Fitting a nanobody to a PTS sugar transporter subunit

A histidine sits on a strand of PTS sugar transporter subunit IIA from Planctomycetota, in a site it shares with arginines, lysines and hydrophobic side chains. Here a nanobody is mutated against that site, and each trial is compared with the best design so far, the baseline. All structures and binding effects come from computer prediction, with none measured in a laboratory.

The target: MILTQILHPNCVKVPVENSEKEAVITELIDLLDSNGLFSDRDVALDAVLTRERTRSTGIGAGIAIPHGKCNAVKELIMAIGIAREPIEFDSVDGKPVKILIFLVSPANQTGPHIQALAAISKLMLNEEFKQKLEQAVSADEVYKLLNEIDN

The starting nanobody, numbered sequentially rather than by an antibody scheme: QVQLQESGGGLVQPGGSLRLSCAASGFTSDFLRMSWVRQAPGEGREWVSAISDDGDYTYYADSVKGRFTIARDNVKNTLYLLMDSLKSDDTAVYYCARLEIDAREEDFETIWGQGTQVTVSS

Folding the sequences together gives this model.
């Protein structure tokens, strides 16, 4: 999967402004909404928050992949946030999160949704790449890093 | 449906070695990674090591680098953690964890073993 095909260039935030779990989820949903990607922002926010409350998407090593399926989007979309202040996420390893990768997909697009989750979780085992993301100081730097992995 | 069973824990002296095993049964779906996670009494969980599905990526916590080695045996469907130069700080329950995507739920699922106690004391 080519992640830069689902990451909109303006949907990267370095750093995120909030340091609390649900606040940062809301912040990145609002980033996506400000780029015109939702037909109903509240539906998308509710889908992601409801999923996160079921069980944390903090998969370990400082990474969370908040996600949801809803009919407020036309296609699979992605946003990325980098935290300066690590965020408590109830992650599987008990560590706070510094990298947030958001996915929102239409309820009827099972294949792309699964492929994105798998691609991101595998990529985050690449320690060199993960460290570069954590140390990024701008949205352009994050986008460049992803573009290099895609090529 | 996948079940994980750890073995190989026990009491060992500082400087000693142990090999933990995690046998998986019911391998019918793709997994994303296998991990060793430890928890000492009164502490949070620590992600000790992980290996990707194809083995191309491995992770080690700084506390164990150079002393621990993660390995897989694809024929036996078994994950190993080879622990050398053990210290009292390594005393913990060690869990095997398997991260999958459940195609039906279209979501992450972490499957945990029961844990095996490792005790390092003089």

Trial 1 is E106D + F108L, both in the binder's CDR3 loop. E106 forms a salt bridge with target K69 and contacts T110, H113 and I114, while F108 nestles among target I59, I65, H67, L117 and S121. The variant is predicted to bind about as well as the baseline, which stays. Aspartate loses the salt bridge, and leucine's packing shrinks to L117. New contacts with target S121 and V92 elsewhere may compensate.

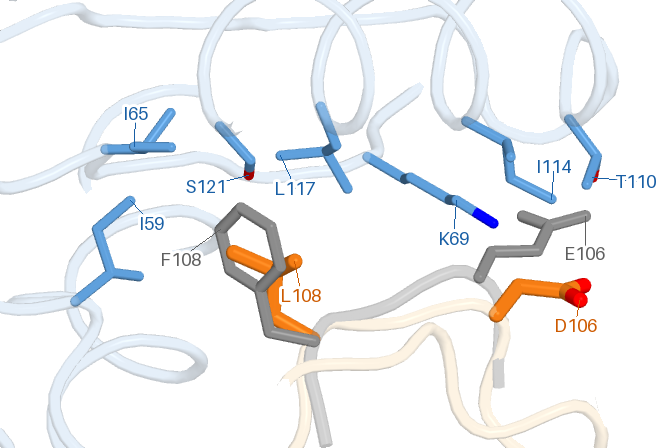
F108L + E106D near target I59, K69 and L117, with old side chains gray, new ones orange and target residues blue. Only one of the repeated predictions is pictured each time, with dashes for its possible hydrogen bonds; only those that persist from model to model count as bonds in the text.

Trial 2, Y57→W, changes a CDR2 tyrosine lying against target L125 and N126. This binder is a comparable predicted hit and is not kept. Tryptophan retains only L125, so the larger ring seems to add nothing.

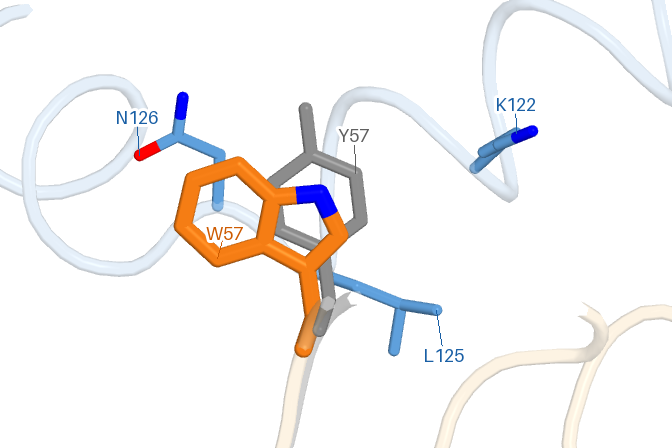
Y57→W beside target K122, L125 and N126.

Trial 3, D54→W + F108→W, replaces an aspartate paired with target K122 and enlarges the ring beside target H67. The computed binding call is a loss. W54 finds no lasting partner, although binder D56 takes up K122, and W108 trades target I65 and S121 for T57. Either mutation could be responsible.

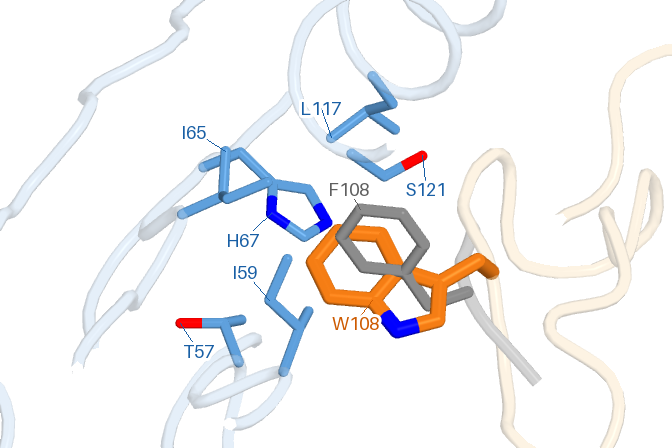
F108→W among target T57, I59, I65, H67 and L117.

Trial 4, D54→T, changes only that partner of target K122. The predicted verdict is neutral, and the baseline stands. Threonine hardly reaches the lysine, but binder D53 still pairs with it, which may be enough.

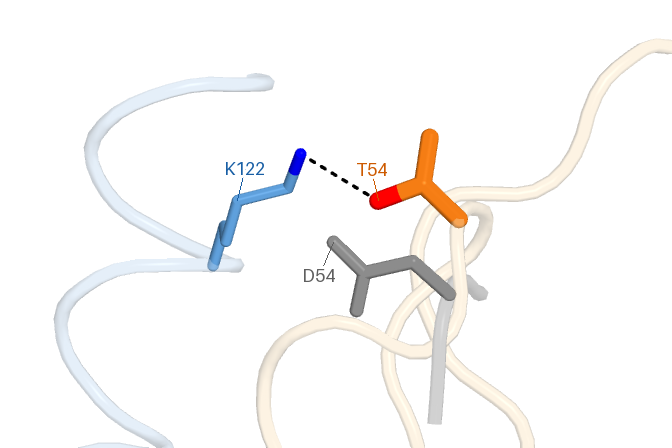
D54→T beside target K122.

Trial 5, F108→R, replaces the ring lying against target I59, I65 and L117. The variant is expected to bind far less avidly than the baseline. No reliable bound arrangement emerges, plausibly because burying a charge among hydrophobic side chains is costly, especially near the target's own arginines.

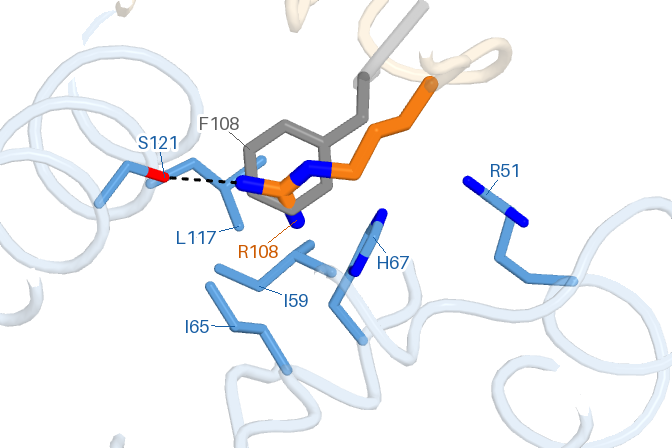
F108→R with target R51, I59, I65 and L117.

Trial 6, D107→F, changes a CDR3 aspartate that pairs with target R51 and hydrogen-bonds to H67. This binder is a weaker predicted hit. Phenylalanine rests against R51 but can make neither polar interaction, suggesting that bulk is a poor substitute for the carboxylate.

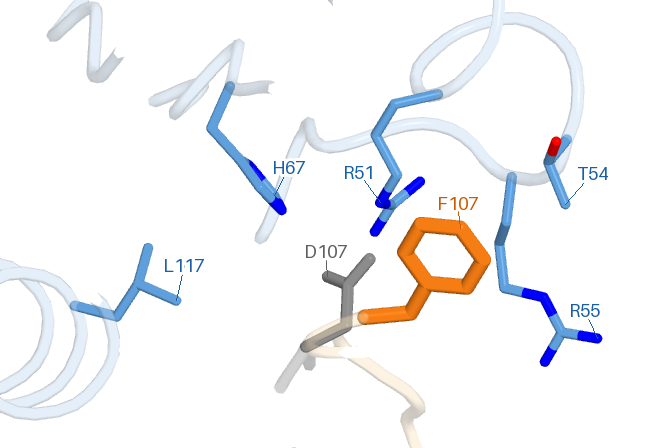
D107→F near target R51, R55 and H67.

Trial 7 is L32→I + E106→Y. The CDR1 leucine touches target A118, and the glutamate pairs with target K69. The computed call is no change, so neither is kept. I32 adds target S121, while Y106 still lies against target T110 and I114. The salt bridge looks dispensable, perhaps because the backbone of binder E105 now bonds to K69.

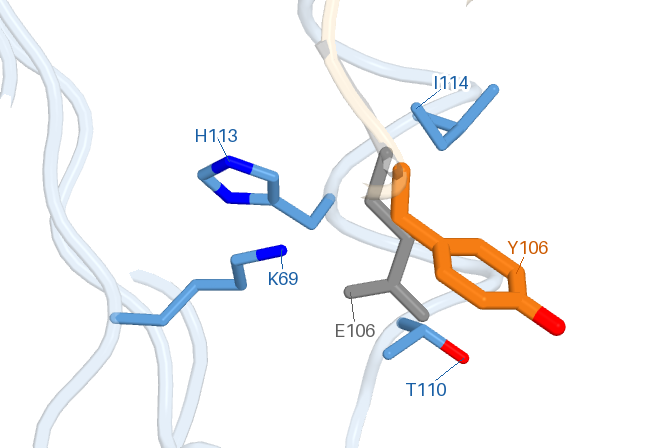
E106→Y near target K69, T110, H113 and I114.

Trial 8, F108→G, changes the residue seated among target I59, I65, H67 and L117. The predicted verdict is strongly unfavorable. The nanobody can no longer be placed with confidence. Glycine presumably leaves the hydrophobic patch uncovered and makes the loop floppier.

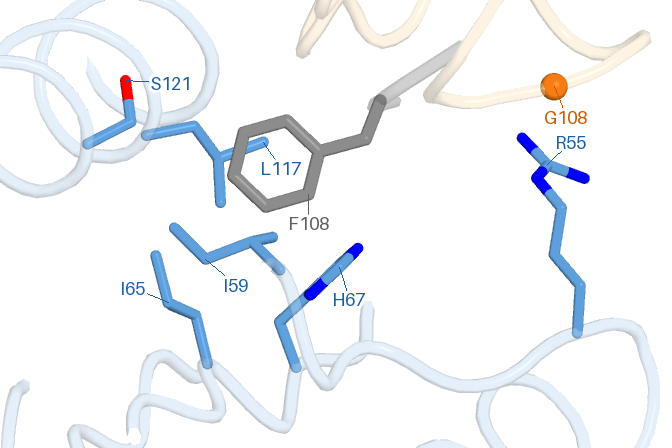
F108→G, laid onto the earlier design's pose, with target I59, I65, H67 and L117.

Trial 9 is R33→Q + E106→G. In CDR1, R33 hydrogen-bonds to the backbone of target I59 and touches L125, while E106 reaches target K69, T110, H113 and I114. The variant is predicted to bind more avidly and becomes the baseline.

Q33 only grazes target S121 and L125, and G106 keeps just its backbone bond to H113. However, binder L32 gains target L117 and S121, and the backbone of binder E105 bonds to K69. Smaller side chains may let the loops settle more comfortably, though neither mutation can be credited alone.

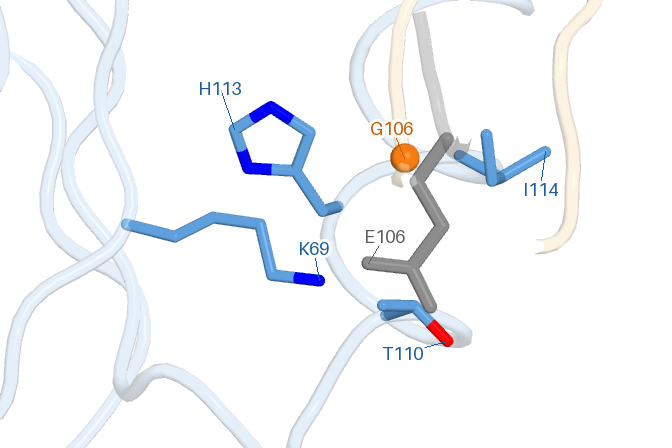
E106→G near target K69, T110, H113 and I114.

Trial 10, I51→L, alters a CDR2 residue that scarcely reaches target L125. This binder is a stronger predicted hit and is carried forward. Leucine is just as peripheral, but binder W47 gains a hydrogen bond to target D93, and binder S52 meets target K122. The effect is probably indirect, with different side-chain branching adjusting how the neighbors sit.

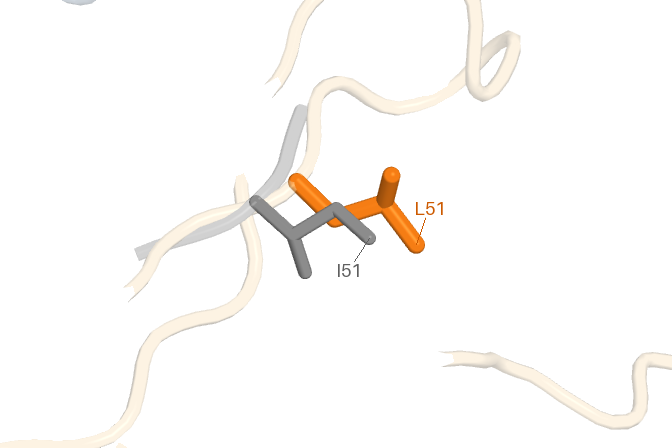
I51→L, with no target residue close enough to draw.

Trial 11 is F108→L alone, where the ring now contacts target T57, I59, I65, H67 and L117. The computed call is a large loss. Leucine holds only L117, and its backbone no longer bonds to target R55. It seems too small to span the patch. The same mutation was tolerated alongside E106→D in the starting design, so its cost apparently depends on the surrounding sequence.

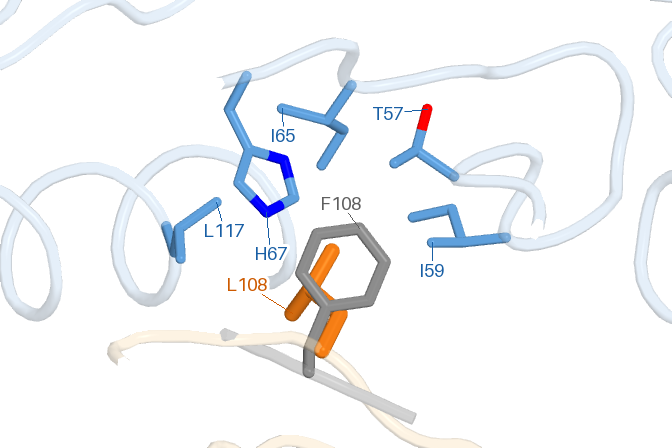
F108→L among target T57, I59, I65, H67 and L117.

Trial 12, Y59→E, changes a CDR2 tyrosine resting on target L125 and E127. The predicted verdict is strongly unfavorable. Glutamate gains a salt bridge to target K130, but leaves L125 and sits close to the negative E127. Repulsion and lost packing likely outweigh the new pairing.

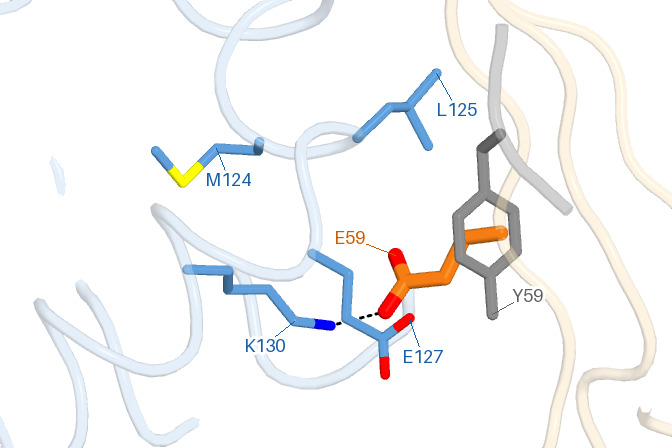
Y59→E near target L125, E127 and K130.

Trial 13, D107→Y, replaces the aspartate that now pairs with target R51 and R55 and bonds to H67. The variant is expected to bind far less avidly. Tyrosine lies against target R51, H67 and K69 without those polar links. As with phenylalanine, a ring seems unable to stand in for a charge beside these arginines.

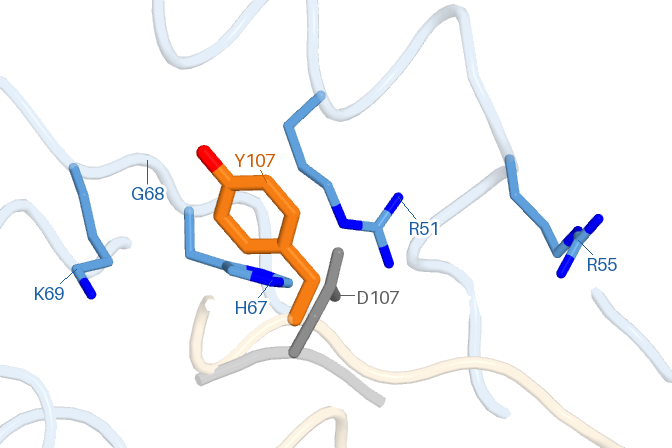
D107→Y near target R51, R55, H67 and K69.

Trial 14, L51→I + T110→V, reverts the residue on the fringe of target L125 and changes the binder's own T110, which touches target V92. This binder is a much weaker predicted hit. Both positions keep their contacts, but hydrogen bonds from the framework to target D93 and K95 vanish. Trial 10 suggests that the reversion contributes, while valine's share is unknown.

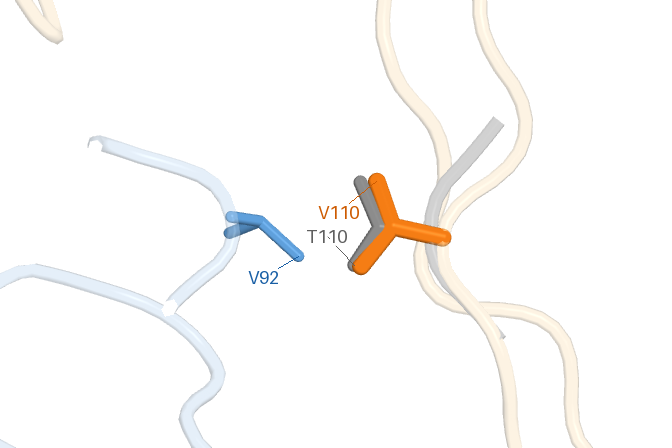
Binder T110→V beside target V92.

Trial 15 is R104→E + F108→L. The CDR3 arginine only brushes target K69 and T110, while the ring covers the patch around target I65 and L117. The computed call is a large loss. E104 hardly meets K69, and L108 retains target I65 and H67 but gives up T57, I59 and L117. Given trial 11, leucine could explain the result by itself.

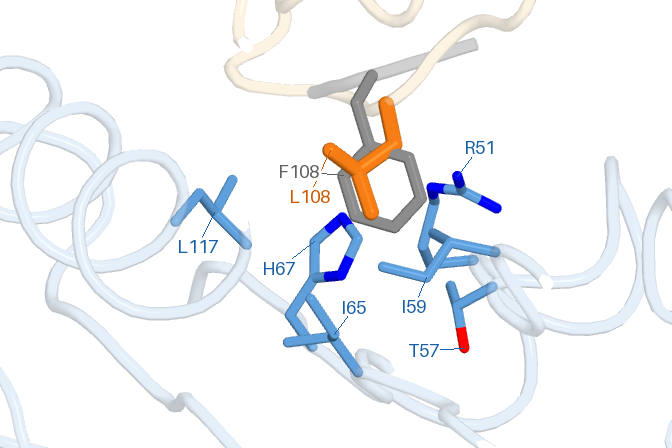
F108→L with target R51, T57, I59, I65, H67 and L117.

Trial 16 is E105→Y + E109→A, both in CDR3. E105 bonds through its backbone to target K69, and E109 lies against target R55. The predicted verdict is strongly unfavorable. Y105 loses that bond, while A109 still touches R55. Removing negative charge near a positive surface may be the cause, but the mutations cannot be separated.

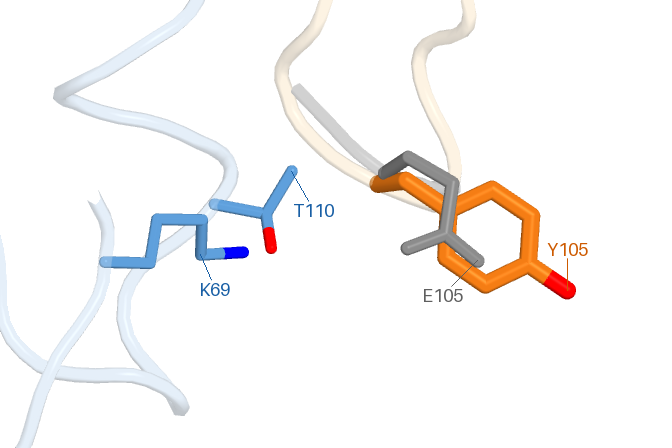
E105→Y near target K69 and T110.

Trial 17, E109→R, changes only the glutamate against target R55. The variant is predicted to bind far less avidly. Arginine still touches R55, but framework bonds to target D93 and K95 disappear. A positive charge beside R55 may push the nanobody out of position.

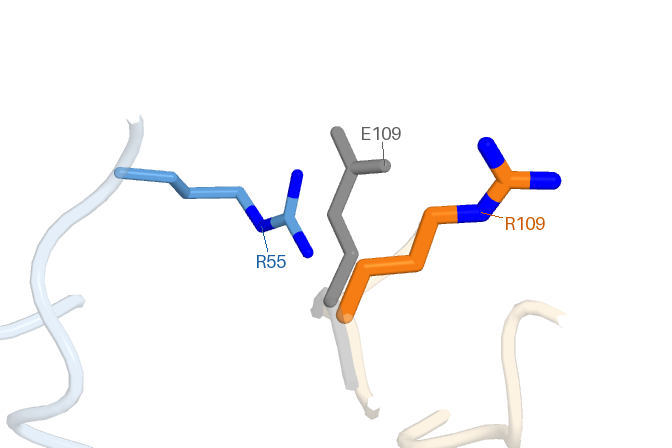
E109→R beside target R55.

The best design is the one from trial 10, carrying R33→Q + I51→L + E106→G. It is predicted to bind far better than the starting nanobody, and its interface is modelled with confidence.

Its sequence: QVQLQESGGGLVQPGGSLRLSCAASGFTSDFLQMSWVRQAPGEGREWVSALSDDGDYTYYADSVKGRFTIARDNVKNTLYLLMDSLKSDDTAVYYCARLEIDAREGDFETIWGQGTQVTVSS

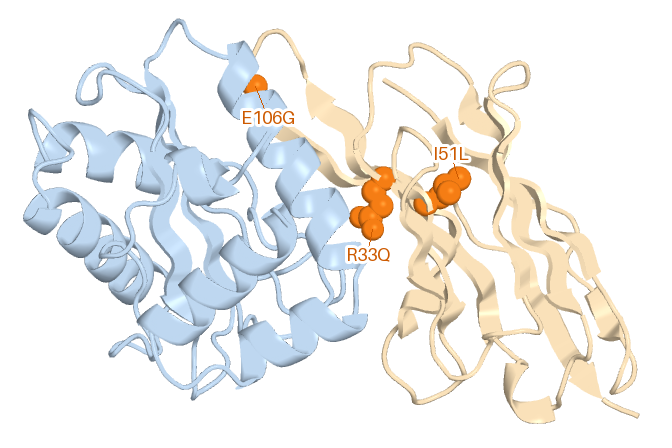
The final complex, with the target pale blue, the binder pale orange and side chains that differ from the start as orange spheres.

The predictions favor a binder built around phenylalanine at 108, spread across target I59, I65, H67 and L117, and aspartate at 107, engaging target R51, R55 and H67. Around that core, they favor keeping glutamate at 109 and, less certainly, at 105. In CDR2 they prefer tyrosine at 59, leucine at 51 and an acidic partner for target K122, although D54 itself can be spared. Glutamine at 33 and glycine at 106 are favored as a pair. The framework bonds from binder W47 to target D93 and from binder R45 to target K95 also look worth preserving, since they often vanish in variants predicted to bind less well.

The changes to avoid are shrinking or charging binder position 108, putting an aromatic ring at 107, and placing like charges together, whether an acid beside target E127 or a base beside target R55.